# Reading the interface between a minibinder and a sulfatase-modifying factor-like domain

An arginine, with a tryptophan as its neighbor, projects from a loop of the target, a sulfatase-modifying factor enzyme-like domain-containing protein from Nitrospinota. A 91-residue minibinder was modelled against this site. All structures and outcomes here came from computational prediction and may not reflect real binding.

Target sequence: MVLIPGGTLEWVASGTPRHSILPAFYIDKYEVTQRDYLAVMGNNPAFFKGPNRPVEKVSWYLASTYCSRRGKRLPSEEEWEYSVQAGRATRFYWGNVWDGDYAWGKSNADKQTHPVGKKKPNAMGLYDLSGNVGEWTASDHELGGKAIRGGSWRNGTAGLETRHRIMDDPRRRFHYVGFRCALSAQ

Starting binder sequence: AERIRRKLRRLEKIYSEHLSGEELREFRRALREIRREYRKAAGGDEEARERAYELLEKLFVKFSHGGGGRRAHRLFRDIIDLFYDRFFDDR

Backbone model:
């Protein structure tokens, strides 16, 4: 995990500027892998098999249970946003121009997930925040369901922008949605 | 094919009830372009597949959290998933 210092988050949710104050927290460097998921949960639901690939085809409830069994939790959407921005307000966390060295998206993922940590990290040393799999958060979306962030291997550049947000029913499972865990710093 | 066209018509109906003025005109212009590229894609034009998908995602990013609500958001996602499965999934 990486320690994220507390601070102030300026962000936009559905066109509305938001000002959030965050205490310090830890967040996983990588999306939860199939190896780690199997060791904790006893099965591997993923569509794209590989021990170092992210787990996917997990419901919000299964993702939340995994994190809880590790003494962790899902990140809030604010924590996810703060972690990805790493002090930048650009279109992507690496700048304003698409750069496939930072993310697995539709143009370079060959229609599948890939092992975690193979693209360049953001300024806080976090990997795959954009692309590979979208990531469940702890947060309710204003349209209902749970917020999902980051986009996946099947998204083009518009769906991989840092600010892109989707939601879905917490019971659903997609071969393009996984998760990472967070932990409050005390 | 016909599922995607039907869903696009339904999406336009939802947004015609929730958008007005320049926003509705912008949405309709974008949708006409998507339909045009979709027809080329359905006819086998591989570059049109890429353009249509990109346009569809851009439209989603711009409008999915607006006046159409939960129903429009889910419909957008369904269209994007169907489009991907039709043109880019080899299964």

That arginine, target R154, met Y53 from the binder's third helix and D81, Y84 and D85 from its fourth. The loop between those helices lay near target H141 and L143, and the binder's tail reached target F47 and K111. Below, residues numbered 50 to 91 belong to the binder and all others to the target.

## Design 1: H65N

H65N was predicted to leave the binder about as potent as the starting design. In the connecting loop, histidine had hydrogen-bonded to target H141 and the R165 backbone. Asparagine bonded to H141 and S14 instead, apparently an even trade. The starting design remained the running best.

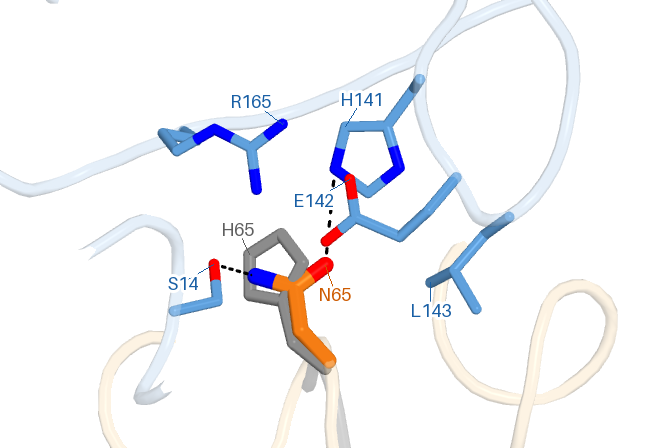
H65N beside target S14, H141, L143 and R165, with the old side chain in gray, the new in orange and target residues in blue. The close-ups each come from a single predicted structure, whose polar contacts are dashed; some don't hold up in repeat predictions, and the text doesn't count them.

## Design 2: S64A

With S64A introduced, the computed verdict was a large impairment. This loop serine only grazed target L143, yet the alanine variant could not be placed reliably on the target. So slight a contact did not explain the result.

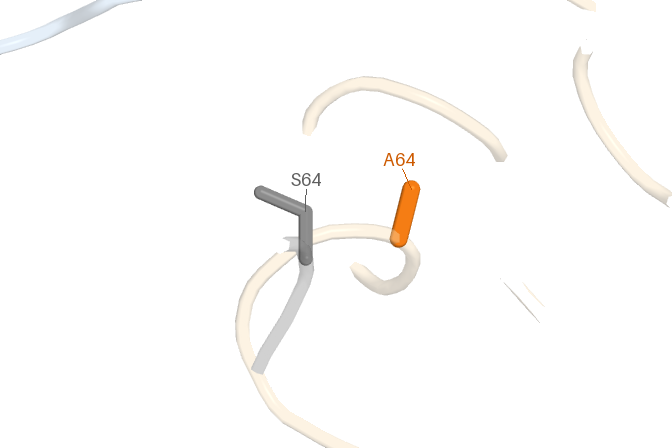
S64A, with no target residue near enough to be drawn.

## Design 3: D81Y and R91F

Incorporating D81Y and R91F sharply reduced predicted affinity, leaving no dependable pose. D81 had formed a salt bridge with target R154 and a hydrogen bond with Y176, while the terminal R91 rested against F47. Tyrosine could not supply the aspartate's charge, but either substitution could have been responsible.

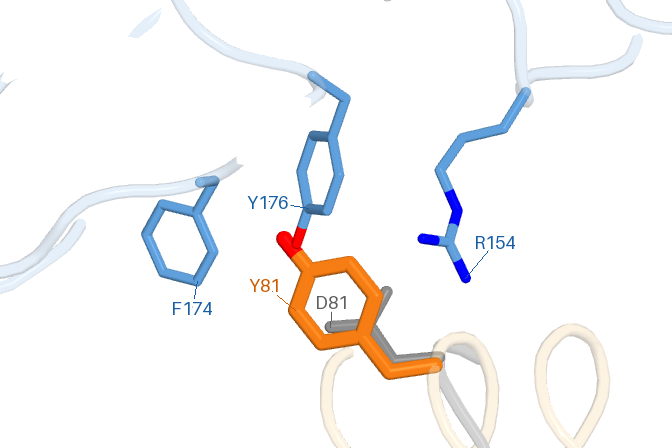
D81Y near target R154, F174 and Y176, with the variant laid onto the earlier pose.

## Design 4: R70Y

Given R70Y, the model expected improved binding. Arginine in the fourth helix had lain against target G144 and M167. Tyrosine kept both and reached L143, suggesting that a ring suited this nonpolar patch. Elsewhere, R74 paired with target D168, D78 paired with R172, and R91 bonded to the K111 backbone. This became the running best.

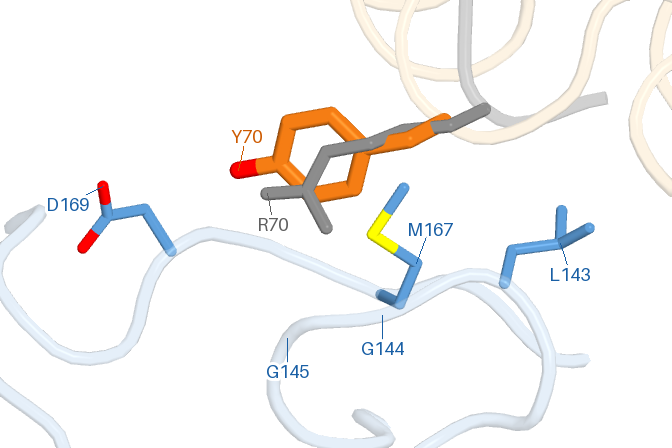
R70Y among target L143, G144, G145, M167 and D169.

## Design 5: R91F

Taken alone, R91F was predicted to bind far less tightly than the running best. Phenylalanine touched target F47 and H175 but lost the arginine's hydrogen bond to the K111 backbone. The backbone of D81 also lost its bond to R154, and H65 its bond to R165. Aromatic packing at the tail seemed poor compensation.

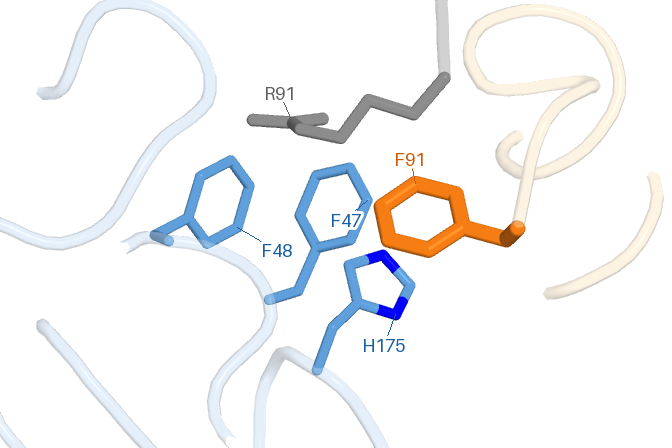
R91F near target F47, F48 and H175, with the old binder laid onto the new pose.

## Design 6: H65N

Now alongside Y70, H65N again left predicted potency about level with the running best. Asparagine reproduced the histidine's hydrogen bonds to target S14, H141 and the R165 backbone, although R91 lost its bond to K111. The substitution was not kept.

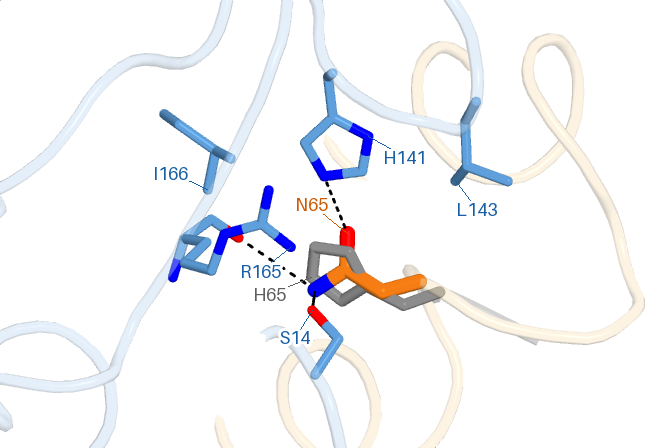
H65N among target S14, H141, L143, R165 and I166.

## Design 7: H65F and Y84D

For H65F with Y84D, the predicted verdict was severe impairment. F65 fitted against the target loops but made none of the histidine's hydrogen bonds. D84 gained a salt bridge to R154 while giving up the tyrosine's packing on K106, W153 and R154. Either loss could have outweighed the new charge pair.

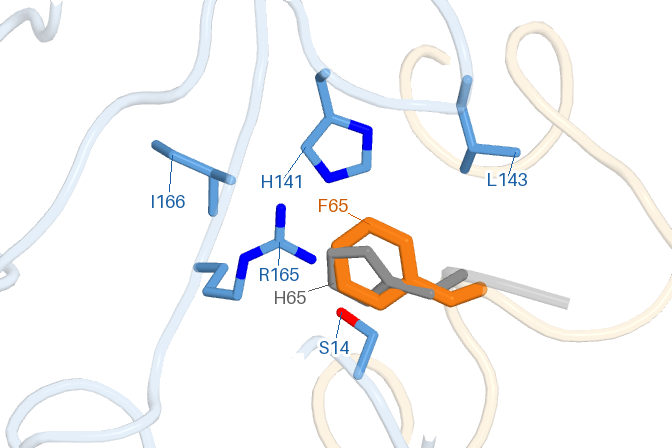
H65F beside target S14, H141, L143, R165 and I166.

## Design 8: E50Q and H65T

Incorporating E50Q and H65T lowered computed affinity. In the third helix, glutamine reduced a salt bridge with target K106 to a hydrogen bond. Threonine, perhaps too short to reach the histidine's polar partners, merely leaned on L143. Their separate costs remained unknown.

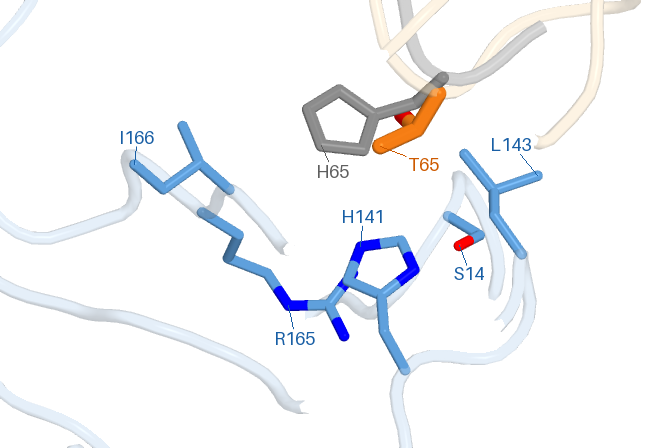
H65T near target S14, H141, L143, R165 and I166.

## Design 9: H73F and D85H

Given H73F and D85H, both in the fourth helix, the model expected greatly diminished binding. F73 preserved packing against target L143, I166 and M167 but could not hydrogen-bond to the M167 backbone. H85 gave up the salt bridge to R154 and found no lasting partner. Both polar losses were plausible causes.

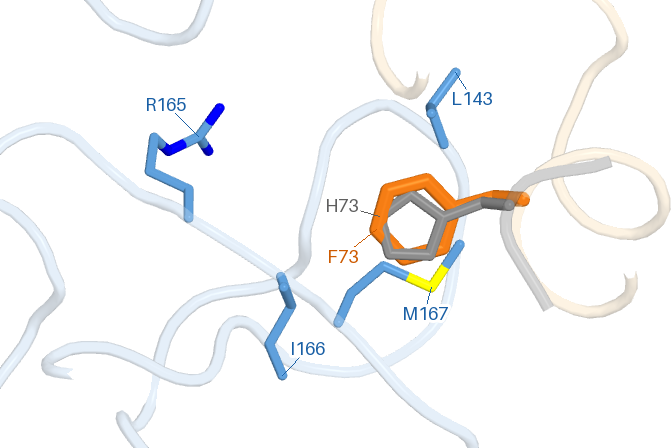
H73F against target L143, R165, I166 and M167.

## Design 10: V61I and R91D

The V61I and R91D variant was expected to bind less tightly than the running best. Isoleucine in the third helix touched target A158, just as valine had. Aspartate hardly reached F47 and lacked the bond to the K111 backbone. The contacts pointed toward the tail, though neither substitution was tested alone.

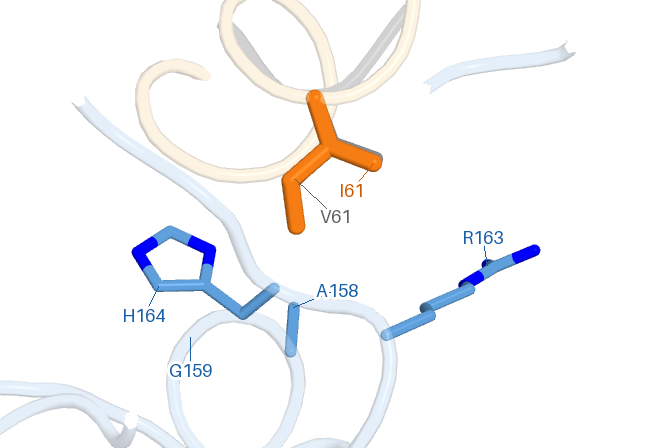
V61I near target A158, G159, R163 and H164.

## Design 11: E57Q

E57Q rendered the binder much less potent in the prediction, with no reliable pose. From the third helix, glutamate had hydrogen-bonded to target N155 and the G156 backbone. Glutamine is nearly the same size but neutral, with a donor replacing an accepting oxygen, so this spot probably needed the carboxylate.

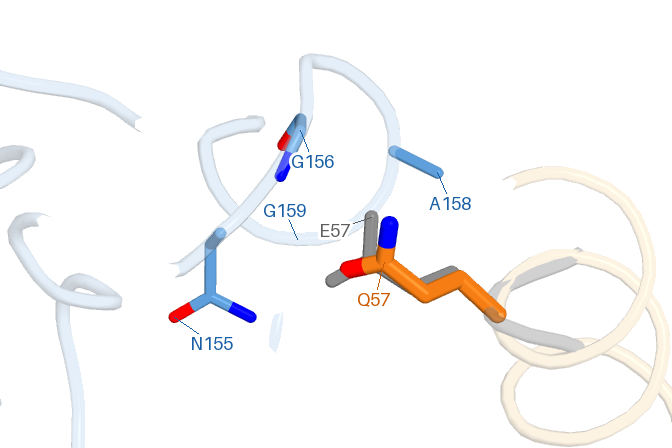
E57Q near target N155, G156, A158 and G159, with the variant laid onto the earlier pose.

## Design 12: H73Y

Once H73Y was introduced, the modelled verdict was impairment. Tyrosine retained the histidine's packing and its bond to the target M167 backbone. However, Y70 lost touch with L143 and G144, and R77 with I166, suggesting that the larger ring displaced its neighbors.

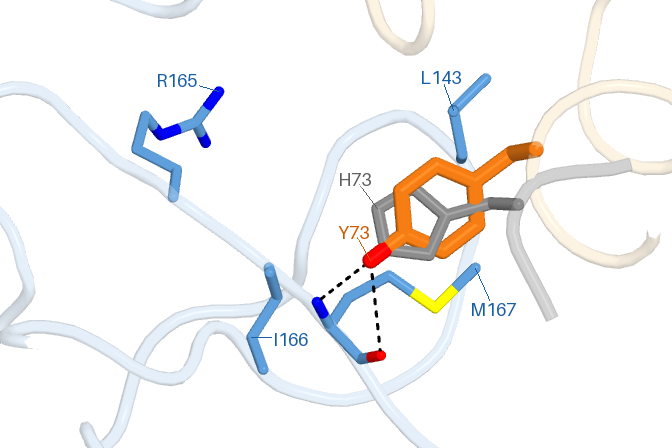
H73Y beside target L143, R165, I166 and M167.

## Design 13: K58D and Y84Q

Incorporating K58D and Y84Q cut predicted affinity steeply, and the binder's placement became uncertain. K58, in the third helix, had only brushed target A158, whereas Y84 had covered K106, W153 and R154. Losing the ring was a plausible cause, but the charge reversal could also have mattered.

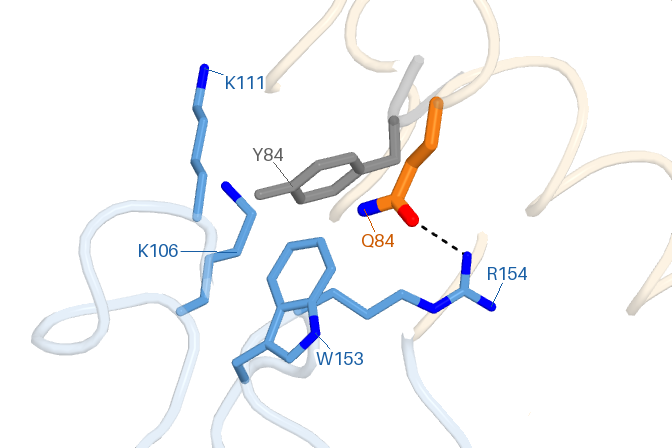
Y84Q near target K106, K111, W153 and R154.

## Design 14: R77M

Given R77M, the model expected far weaker binding. From the fourth helix, arginine had paired with target D168 and hydrogen-bonded to Y176 and the M167 backbone. Methionine kept only the packing against I166, and the D85 salt bridge to R154 disappeared too. The charged tip of R77 apparently anchored the helix.

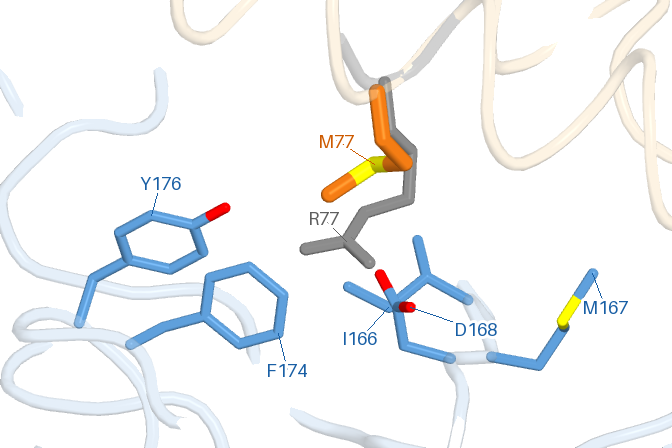
R77M among target I166, M167, D168, F174 and Y176.

## Design 15: S64V

On its own, S64V was predicted to bind less tightly than the running best. Like serine, valine scarcely touched target L143, but H65 and R91 lost their bonds to the target backbone. The branched side chain may have altered the loop's shape.

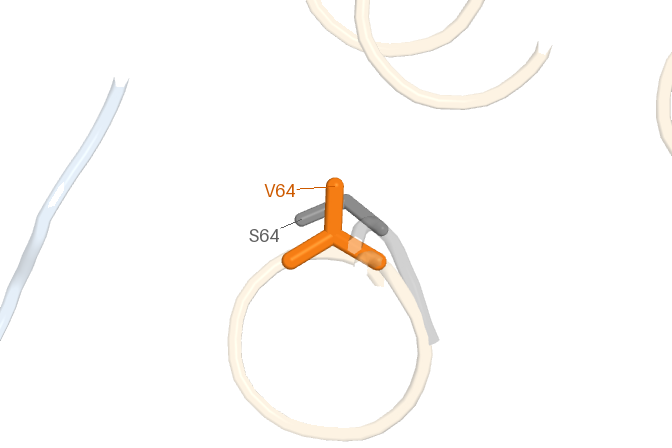
S64V, with no target residue within drawing range.

## Design 16: E57S and H65D

E57S with H65D made the binder far less potent by prediction, and no trustworthy pose emerged. Serine removed the carboxylate that had reached target N155 and G156, while aspartate put a charge beside S14 and H141. The first change echoed E57Q, although this pair could not isolate it.

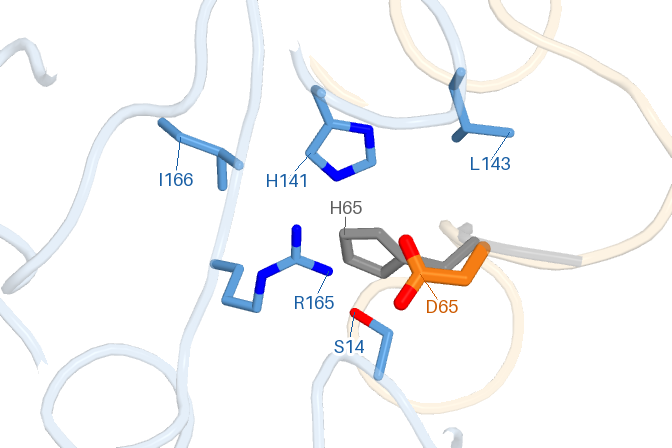
H65D near target S14, H141, L143, R165 and I166, with the variant laid onto the earlier pose.

## Design 17: F88A

For F88A, the computed verdict was a major impairment. Late in the fourth helix, phenylalanine had rested on target K106 and bonded through its backbone to K111. Alanine held neither, and D90 and R91 also lost their links to K111. The ring probably helped seat the whole tail.

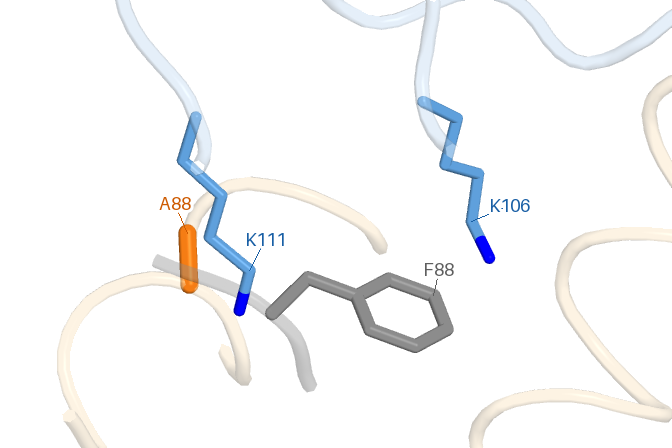
F88A near target K106 and K111.

## Design 18: S64A and H65N

Incorporating S64A and H65N together boosted predicted affinity. A64 still only skimmed target L143, and N65 kept the bonds to S14, H141 and the R165 backbone, while D78 lost its salt bridge to R172. These contacts did not explain the gain. H65N alone had been neutral, and S64A had been very damaging in the starting design, so the alanine's effect seemed to depend on N65, Y70 or both. This became the running best.

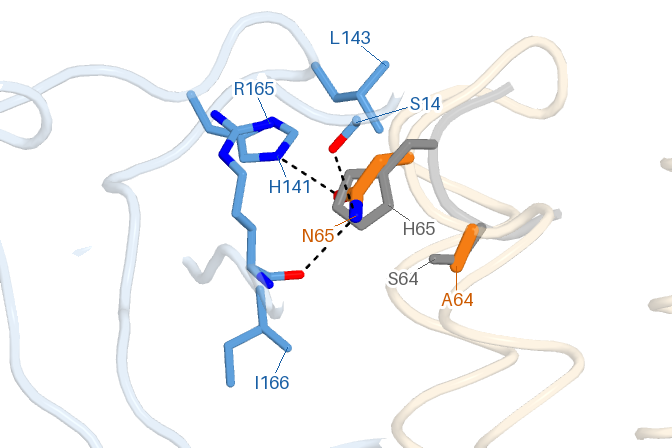
H65N and S64A, with target S14, H141, L143, R165 and I166.

## The resulting binder

The best design overall carried S64A, H65N and R70Y. It was predicted to bind far better than the starting design, with a confidently modelled interface.

Final binder sequence: AERIRRKLRRLEKIYSEHLSGEELREFRRALREIRREYRKAAGGDEEARERAYELLEKLFVKFANGGGGYRAHRLFRDIIDLFYDRFFDDR

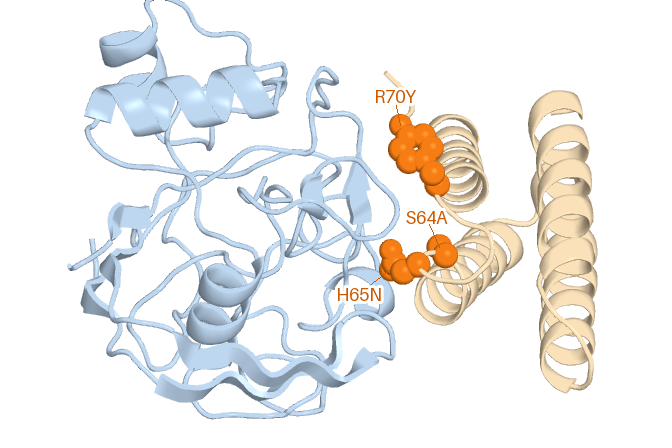
The final complex, with the target in pale blue, the binder in pale orange and the substituted side chains as orange spheres.

## What this target wants from a binder

The predictions favored a carboxylate at binder position 57 for target N155 and G156, and arginine at 77 for D168, Y176 and the M167 backbone. Nonpolar packing was best served by tyrosine at 70, against G144 and M167, and phenylalanine at 88, against K106. Position 73 preferred histidine to tyrosine, and 91 preferred arginine to phenylalanine.

Around target R154 and K106, the predictions supported keeping E50, D81, Y84 and D85, though these were changed only in pairs with other positions. In the connecting loop, they favored histidine or asparagine at 65 and a small residue at 64, with alanine helping only alongside N65 and Y70.

The changes to avoid, by these predictions, were neutralizing E57 or R77, stripping the ring from F88, placing valine at 64, and trading hydrogen bonds for extra aromatic bulk.